Substitutions in a minibinder directed at an SRPBCC family protein

The target was an SRPBCC family protein from Paracoccaceae, or possibly one domain of it.

Target sequence: MKFSSQEDIEAPAQAVFAALCDHEQFQRVMQQRGIAMRRVDDRPEVGPGMAWEIDFKFRGRARKLRCLVTEVQAPERLGLSNESDGLTGDVAISVVTLAPNRSRLLVLVEMKPKNLSARLLLQSMRFAKGSLDRKFKSRLHDWAVQMCRSGQVNSG

Starting binder, 93 residues: MLFNFFFFFFDLIDEDNEDEEFNKMLDAVFKVIDSPDEEIIEDAIDVLEKLKDGENEEVKRFVLSFLRKFLAAKRGEGDDFDEDFEEEEEEEE

This is the structural model for those sequences.
């Protein structure tokens, strides 16, 4: 099962990519939501092999997600591999320079099952794929808007 | 935030949603995933059988077939259900 969307952002590719890689800000947001997120590697910078465990509650149960950085080609590409309870999700992110202060962000998520429970979940999700596609695009748009607000403040 | 778009997937499917039929199906499915007891699987089958007919009947039938096979395996009436389903997961080339 695949989700893909794109957004044009009024910012240089380097600024977009820096925001994508701001794992400390992401961890702060998770903490504010009461979600435990911890590093499980000891790399000093963002690169392949950087990894996290995220402990969260979903539909009444404690769940664990492992996230692994698989590719970093600044400022153009970021790849992530994710797994939770046999459901895998590979994230491929591309940033394309359109102009000195305009970039195109492309995101592809591909989900695959490793077990029977994850297969049941993915097949059930086909019931609302169209709605989920729209929500995915909306979330990417919201991120792009918030990134631009933060970038303007930080550049001051 | 974008750094973990896969994590946001859980938010997407847990978001307040006007699609009542999807929410009913998903709730039943997660109950089975979390506790695959005969009673829970039977309840999930009942929920799916009562969903309104709509544009996604093929998906509903597939999920029902899956649950019925899972129930049979739990009762000792079927072979290794998990292995069979894994072997049939891939679409034709």

All structures were computed, and every judgment of binding came from a prediction about the interface, not from measurement.

Trial 1 introduced F5K, F30M and F81W into the starting binder, the initial template. The predicted verdict was essentially unchanged binding. Binder F5 had packed against target V107, F136 and L140, whereas lysine lay against W143. Methionine at position 30 kept target F58, R59 and L121 but lost R63, and position 81 stayed on target L116. The contacts did not explain why losing the hydrophobic packing of F5 was tolerated. The template was retained.

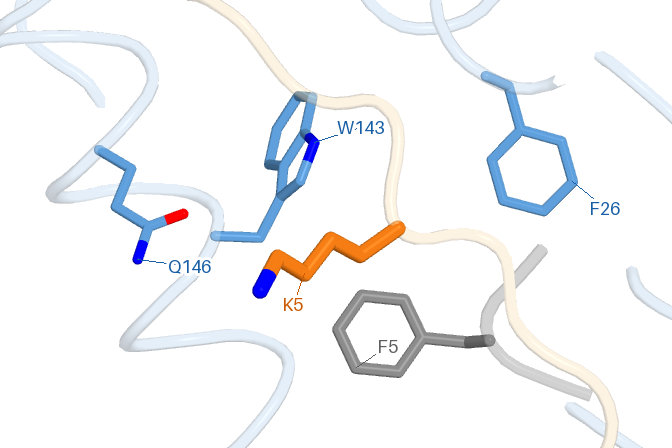
F5K near target F26, W143 and Q146, with the old binder laid onto the new pose; in close-ups the old side chain is gray, the new one orange and target residues blue. These views use one predicted model apiece and draw its polar contacts as dashes; the text follows the consensus of the predictions, so the two can differ.

In trial 2, the variant with L2W, F22K and D82W looked like a worse binder than the template in the prediction. Binder L2 had packed on target L20, which tryptophan only grazed. Binder F22 had rested on target M125, F127, A128 and L132, of which lysine kept only F127. Position 82 remained on target L116. Placing a charge on a hydrophobic patch was a plausible cost, but the substitutions were not separated.

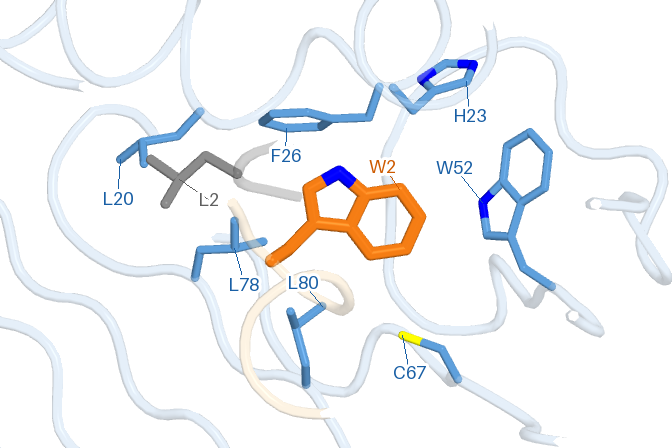
L2W near target L20, H23, F26 and W52, with the old binder laid onto the new pose.

Given F7I, the trial 3 variant was expected to fall short of the template in binding the target. Binder F7, in the first helix, had filled a hydrophobic site formed by target M30, I35, I54, F56 and L65. Isoleucine made only marginal contact with these residues, suggesting that a shorter, branched side chain lacked the reach of the ring.

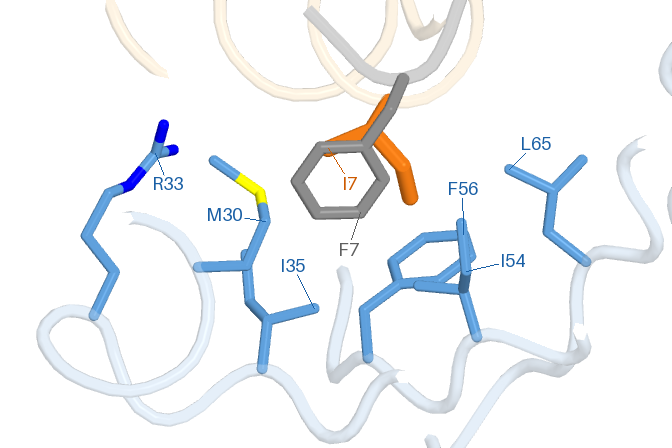
F7I with target M30, R33, I35, I54, F56 and L65.

In trial 4, F9I made the predicted interaction neither stronger nor weaker than the template's. Position 9, also in the first helix, kept its packing on target F3 and M111 and exchanged M125 for V109. Isoleucine apparently supplied enough nonpolar surface here. The substitution was not carried forward.

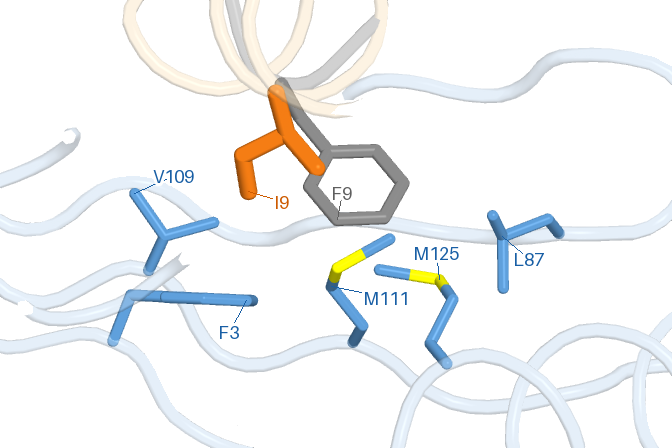
F9I with target F3, L87, V109, M111 and M125.

Trial 5 tested F30L, and predicted binding improved over the template. In the binder's second helix, F30 had packed on target F58, R59, R63 and L121. Leucine kept F58 and R59 and added R61. Binder F10 gained contact with target R63, while binder D34 lost its salt bridge to that arginine. Leucine may have fitted better among the long arginine side chains, although the contacts did not establish a cause, and methionine had brought no gain in the mixed variant of trial 1. The F30L variant became the template.

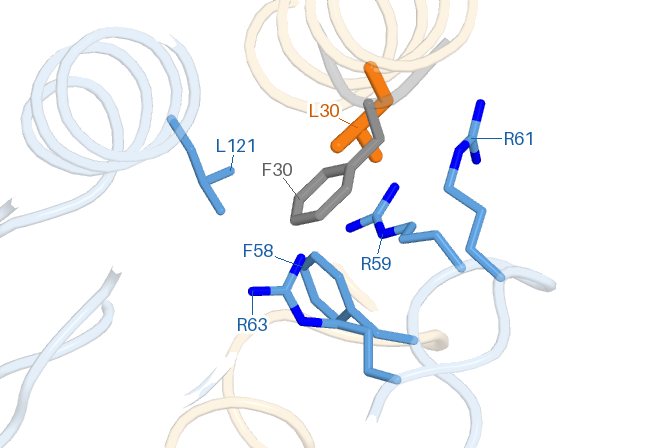
F30L with target F58, R59, R61, R63 and L121.

For F22W, in trial 6, the predicted verdict was greatly reduced binding. In the template, binder F22 packed on target F127 and A128. Tryptophan kept these and added S124 and M125, but nearby binder residues lost contacts: E21 with target F127, and L26 with target R59. The larger ring may have displaced the second helix. Together with the lysine variant, this suggested that both size and nonpolar character mattered at position 22.

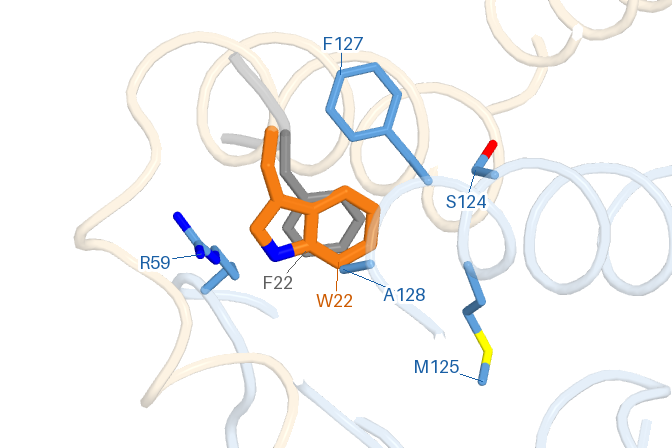
F22W with target R59, S124, M125, F127 and A128.

In trial 7, the D14E variant looked, as modelled, like neither a better nor a worse binder than the template. Glutamate preserved the packing of binder D14 on target F58 and R59 and its hydrogen bond to the R59 backbone, but not the salt bridge to R59. That ion pair therefore seemed dispensable, and the template stayed as it was.

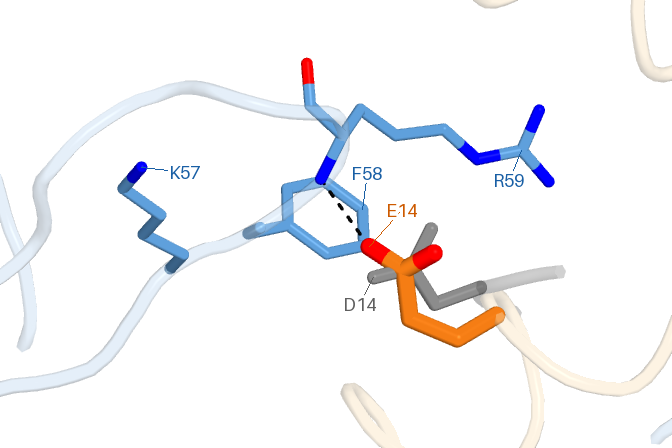
D14E with target K57, F58 and R59.

Given I13H, N17V and E21Q, the trial 8 variant was expected to bind less well than the template. Binder I13 had packed on target F58, M125 and L132 and made a backbone hydrogen bond to R59, whereas the more polar histidine held no stable contact. Loop position 17 stayed at the fringe of the interface, and position 21 remained on target F127. Loss of the I13 contacts was the likeliest cause, though it was not isolated.

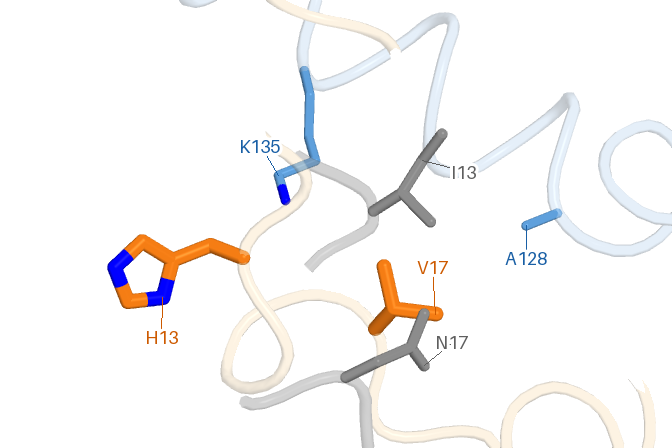
I13H and N17V near target A128 and K135, with the old binder laid onto the new pose.

In trial 9, F7Y, F81L and E86I together left the predicted interaction about as strong as the template's. Tyrosine at position 7 kept target M30, I35 and F56 but lost I54 and L65. Binder position 81 came away from target L116, and position 86 still only brushed R119. Unlike isoleucine, tyrosine preserved some firm packing at position 7, consistent with a preference for a ring. None of the substitutions was kept.

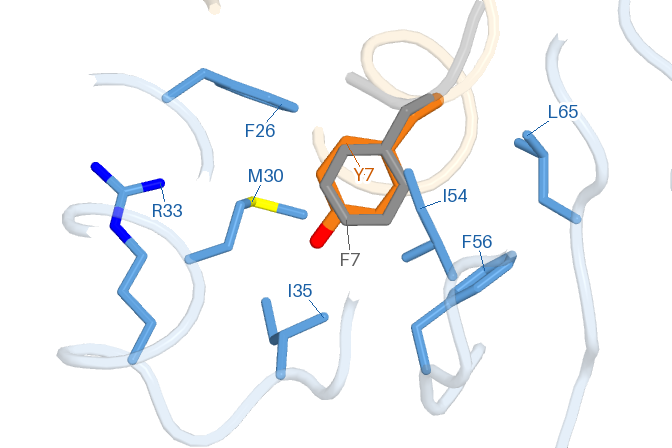
F7Y with target M30, I35, I54, F56 and L65.

Trial 10 tested D82N, and predicted binding remained at the template's level. Binder D82, in the last helix, had touched target L116, while asparagine had no stable partner. A salt bridge between binder E89 and target R119 also disappeared. These peripheral contacts appeared to contribute little, and the template was retained.

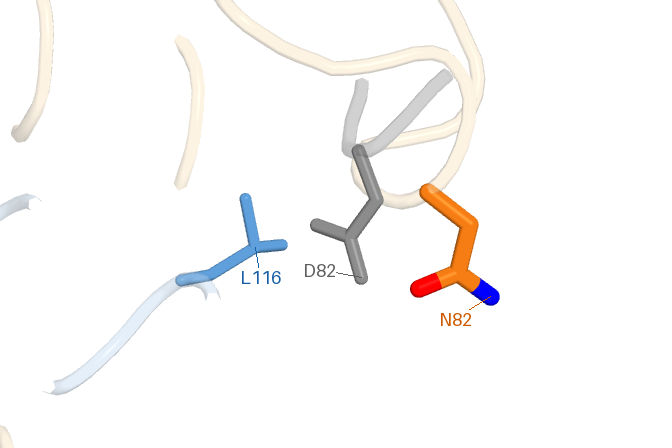
D82N with target L116.

For F22D, N56V and V63T, in trial 11, the predicted verdict was greatly reduced binding. Aspartate at binder position 22 kept target A128 but lost F127. Valine at loop position 56 still packed on F127, but could not make the side-chain hydrogen bonding that probably linked N56 to the F127 backbone. Position 63 remained marginal. The result agreed with the other replacements of F22, although the lost hydrogen bond could also have contributed.

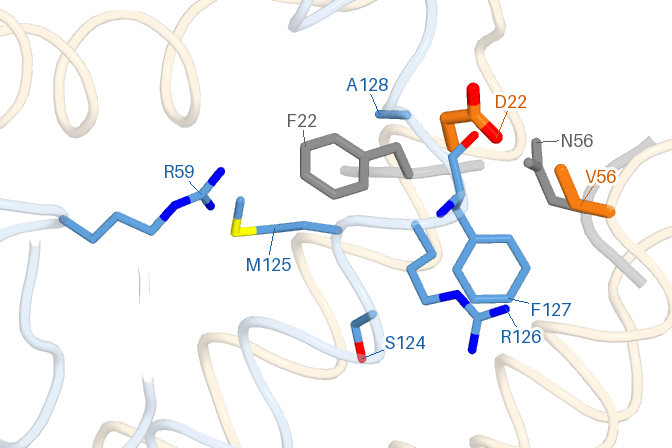
F22D and N56V with target R59, S124, M125, R126, F127 and A128.

In trial 12, the L26R variant looked comparable to the template in predicted binding. Binder L26 had packed on target R59, and arginine placed a like charge beside it. Hydrogen bonds from binder I13 and N23 to R59 were lost. New salt bridges from binder D11 to target R139 and from binder E15 to target K135 may have compensated. The substitution was not adopted.

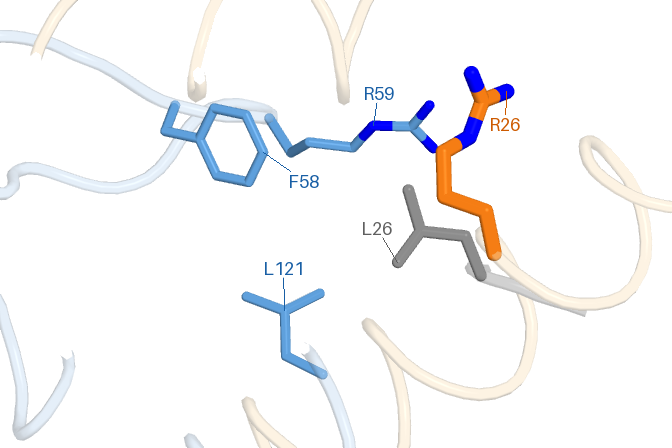
L26R with target F58, R59 and L121.

Given D19T, the trial 13 variant was expected to roughly equal the template in binding. Either residue at this binder loop position only grazed target F127, so there was probably little to gain or lose. Binder E18 formed new polar contacts with target S131 and K135 without evident benefit, and the template was unchanged.

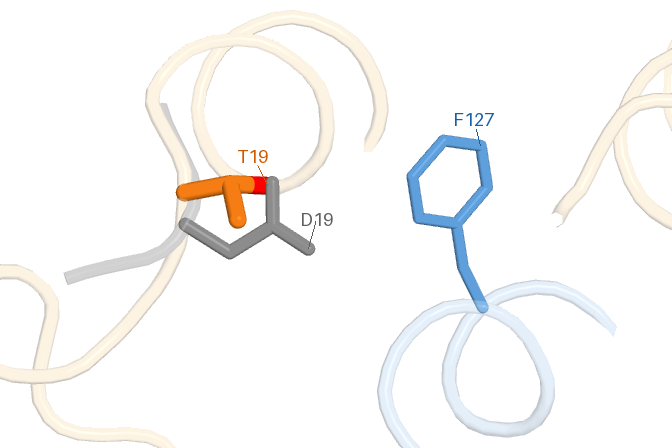
D19T with target F127.

In trial 14, L12I made the predicted interaction neither stronger nor weaker than the template's. Isoleucine kept the packing of binder L12 on target K135 and R139 and added L132, but the backbone hydrogen bond to K135 was lost. Either aliphatic side chain seemed adequate against the nonpolar stems of these basic residues. Leucine was retained.

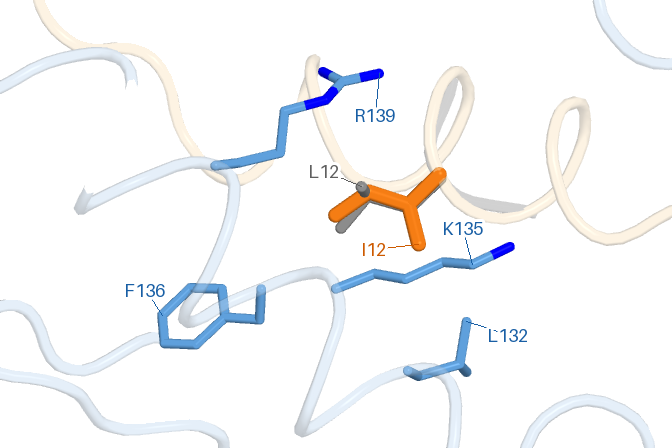
L12I with target L132, K135, F136 and R139.

Trial 15 combined F3L, F9I and A73M, and predicted binding improved over the template. Binder F3 had packed on target W143, whereas leucine lay on F26. Binder I9 packed on target F3, V109 and M111, giving up L132. Binder A73, in the fourth helix, had lacked a stable contact, but the longer methionine reached target L116. Because F9I alone had been neutral on the starting template, the other substitutions were the likelier source of the gain, though neither was isolated. This variant became the template.

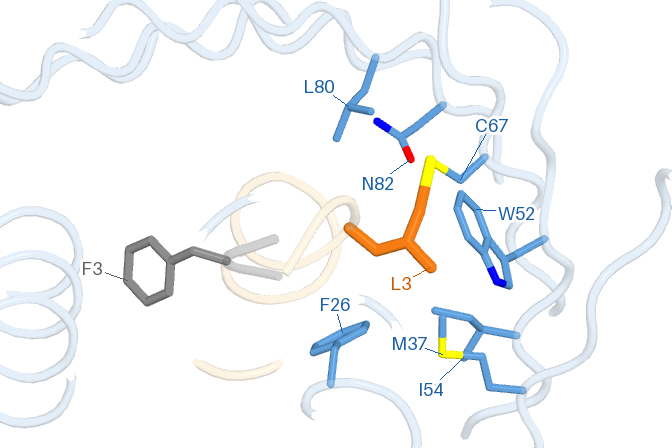
F3L near target F26, M37, W52 and I54, with the old binder laid onto the new pose.

For F10Q, M25L and F66Y, in trial 16, the predicted verdict was reduced binding. Binder F10 had packed on target F56, F58 and R63, and glutamine kept only F56. Position 25 stayed on target S124 and F127, while tyrosine at position 66 added Q123 to the existing contacts with target L116, R119 and L120. Removing the ring from the target's aromatic pair was the most plausible cost, but was not tested alone.

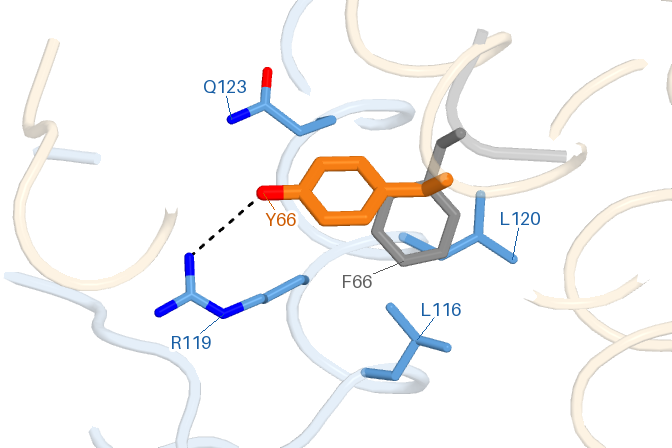
F66Y with target L116, R119, L120 and Q123.

In trial 17, the variant with F5Y, F10Y and D34A looked like a worse binder than the template in the prediction. Binder Y5 kept target V107, F136 and L140 and hydrogen-bonded to the L140 backbone, but lost V91 and I93. Binder Y10 kept target F56 and F58 but lost R63. Alanine at position 34 removed a salt bridge to target R61. Hydroxyl groups may have been unwelcome in these nonpolar sites, but their effects could not be separated from that of the lost charge.

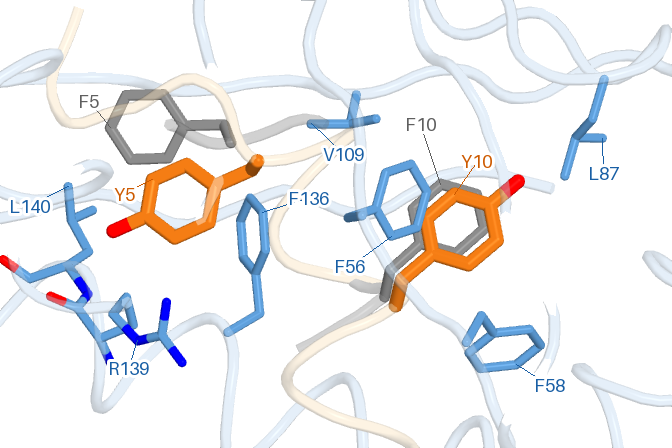
F5Y and F10Y with target F56, F58, L87, V109, F136, R139 and L140.

The best design overall was the trial 15 variant, carrying F3L, F9I, F30L and A73M. It was predicted to bind far better than the starting binder, and its interface was modelled with confidence.

Final sequence: MLLNFFFFIFDLIDEDNEDEEFNKMLDAVLKVIDSPDEEIIEDAIDVLEKLKDGENEEVKRFVLSFLRKFLAMKRGEGDDFDEDFEEEEEEEE

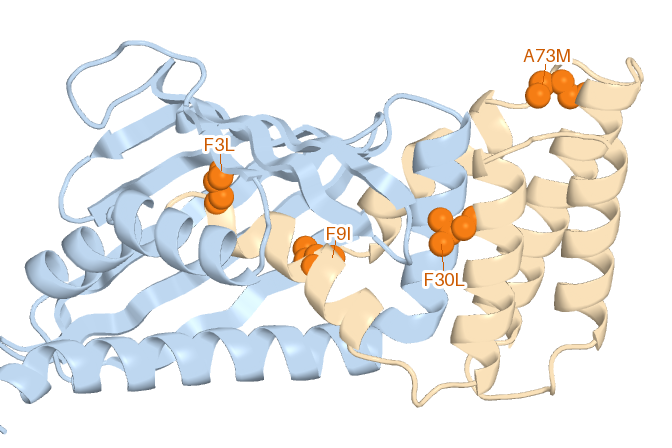
The final complex, with the target pale blue, the binder pale orange and side chains that differ from the start as orange spheres.

For this target, the predictions favored a first helix with a strongly hydrophobic face. In the best design, binder F5, F6 and I9 covered target strand residues including V91, V107, V109 and M111, although F6 was never varied and the evidence at position 5 was mixed. Position 7 favored an aromatic ring against target M30, I35 and F56, while positions 9 and 12 accepted isoleucine. Combined substitutions pointed to phenylalanine at position 10 and isoleucine at position 13, both against target F58.

In the second helix, the predictions favored phenylalanine at position 22, against target F127 and A128, and leucine at position 30, beside target F58, R59 and R61. Leucine at position 3 and methionine at position 73 were supported only as part of a combination. Acidic binder residues at positions 11, 14, 15, 16 and 34 paired with the target's arginines and K135, though no single salt bridge was shown to be essential. Positions 14, 19, 26 and 82 tolerated the substitutions tried. The predictions argued most clearly against isoleucine at position 7 and tryptophan at position 22, and more tentatively against charge at position 22 or polar groups at positions 10 and 13.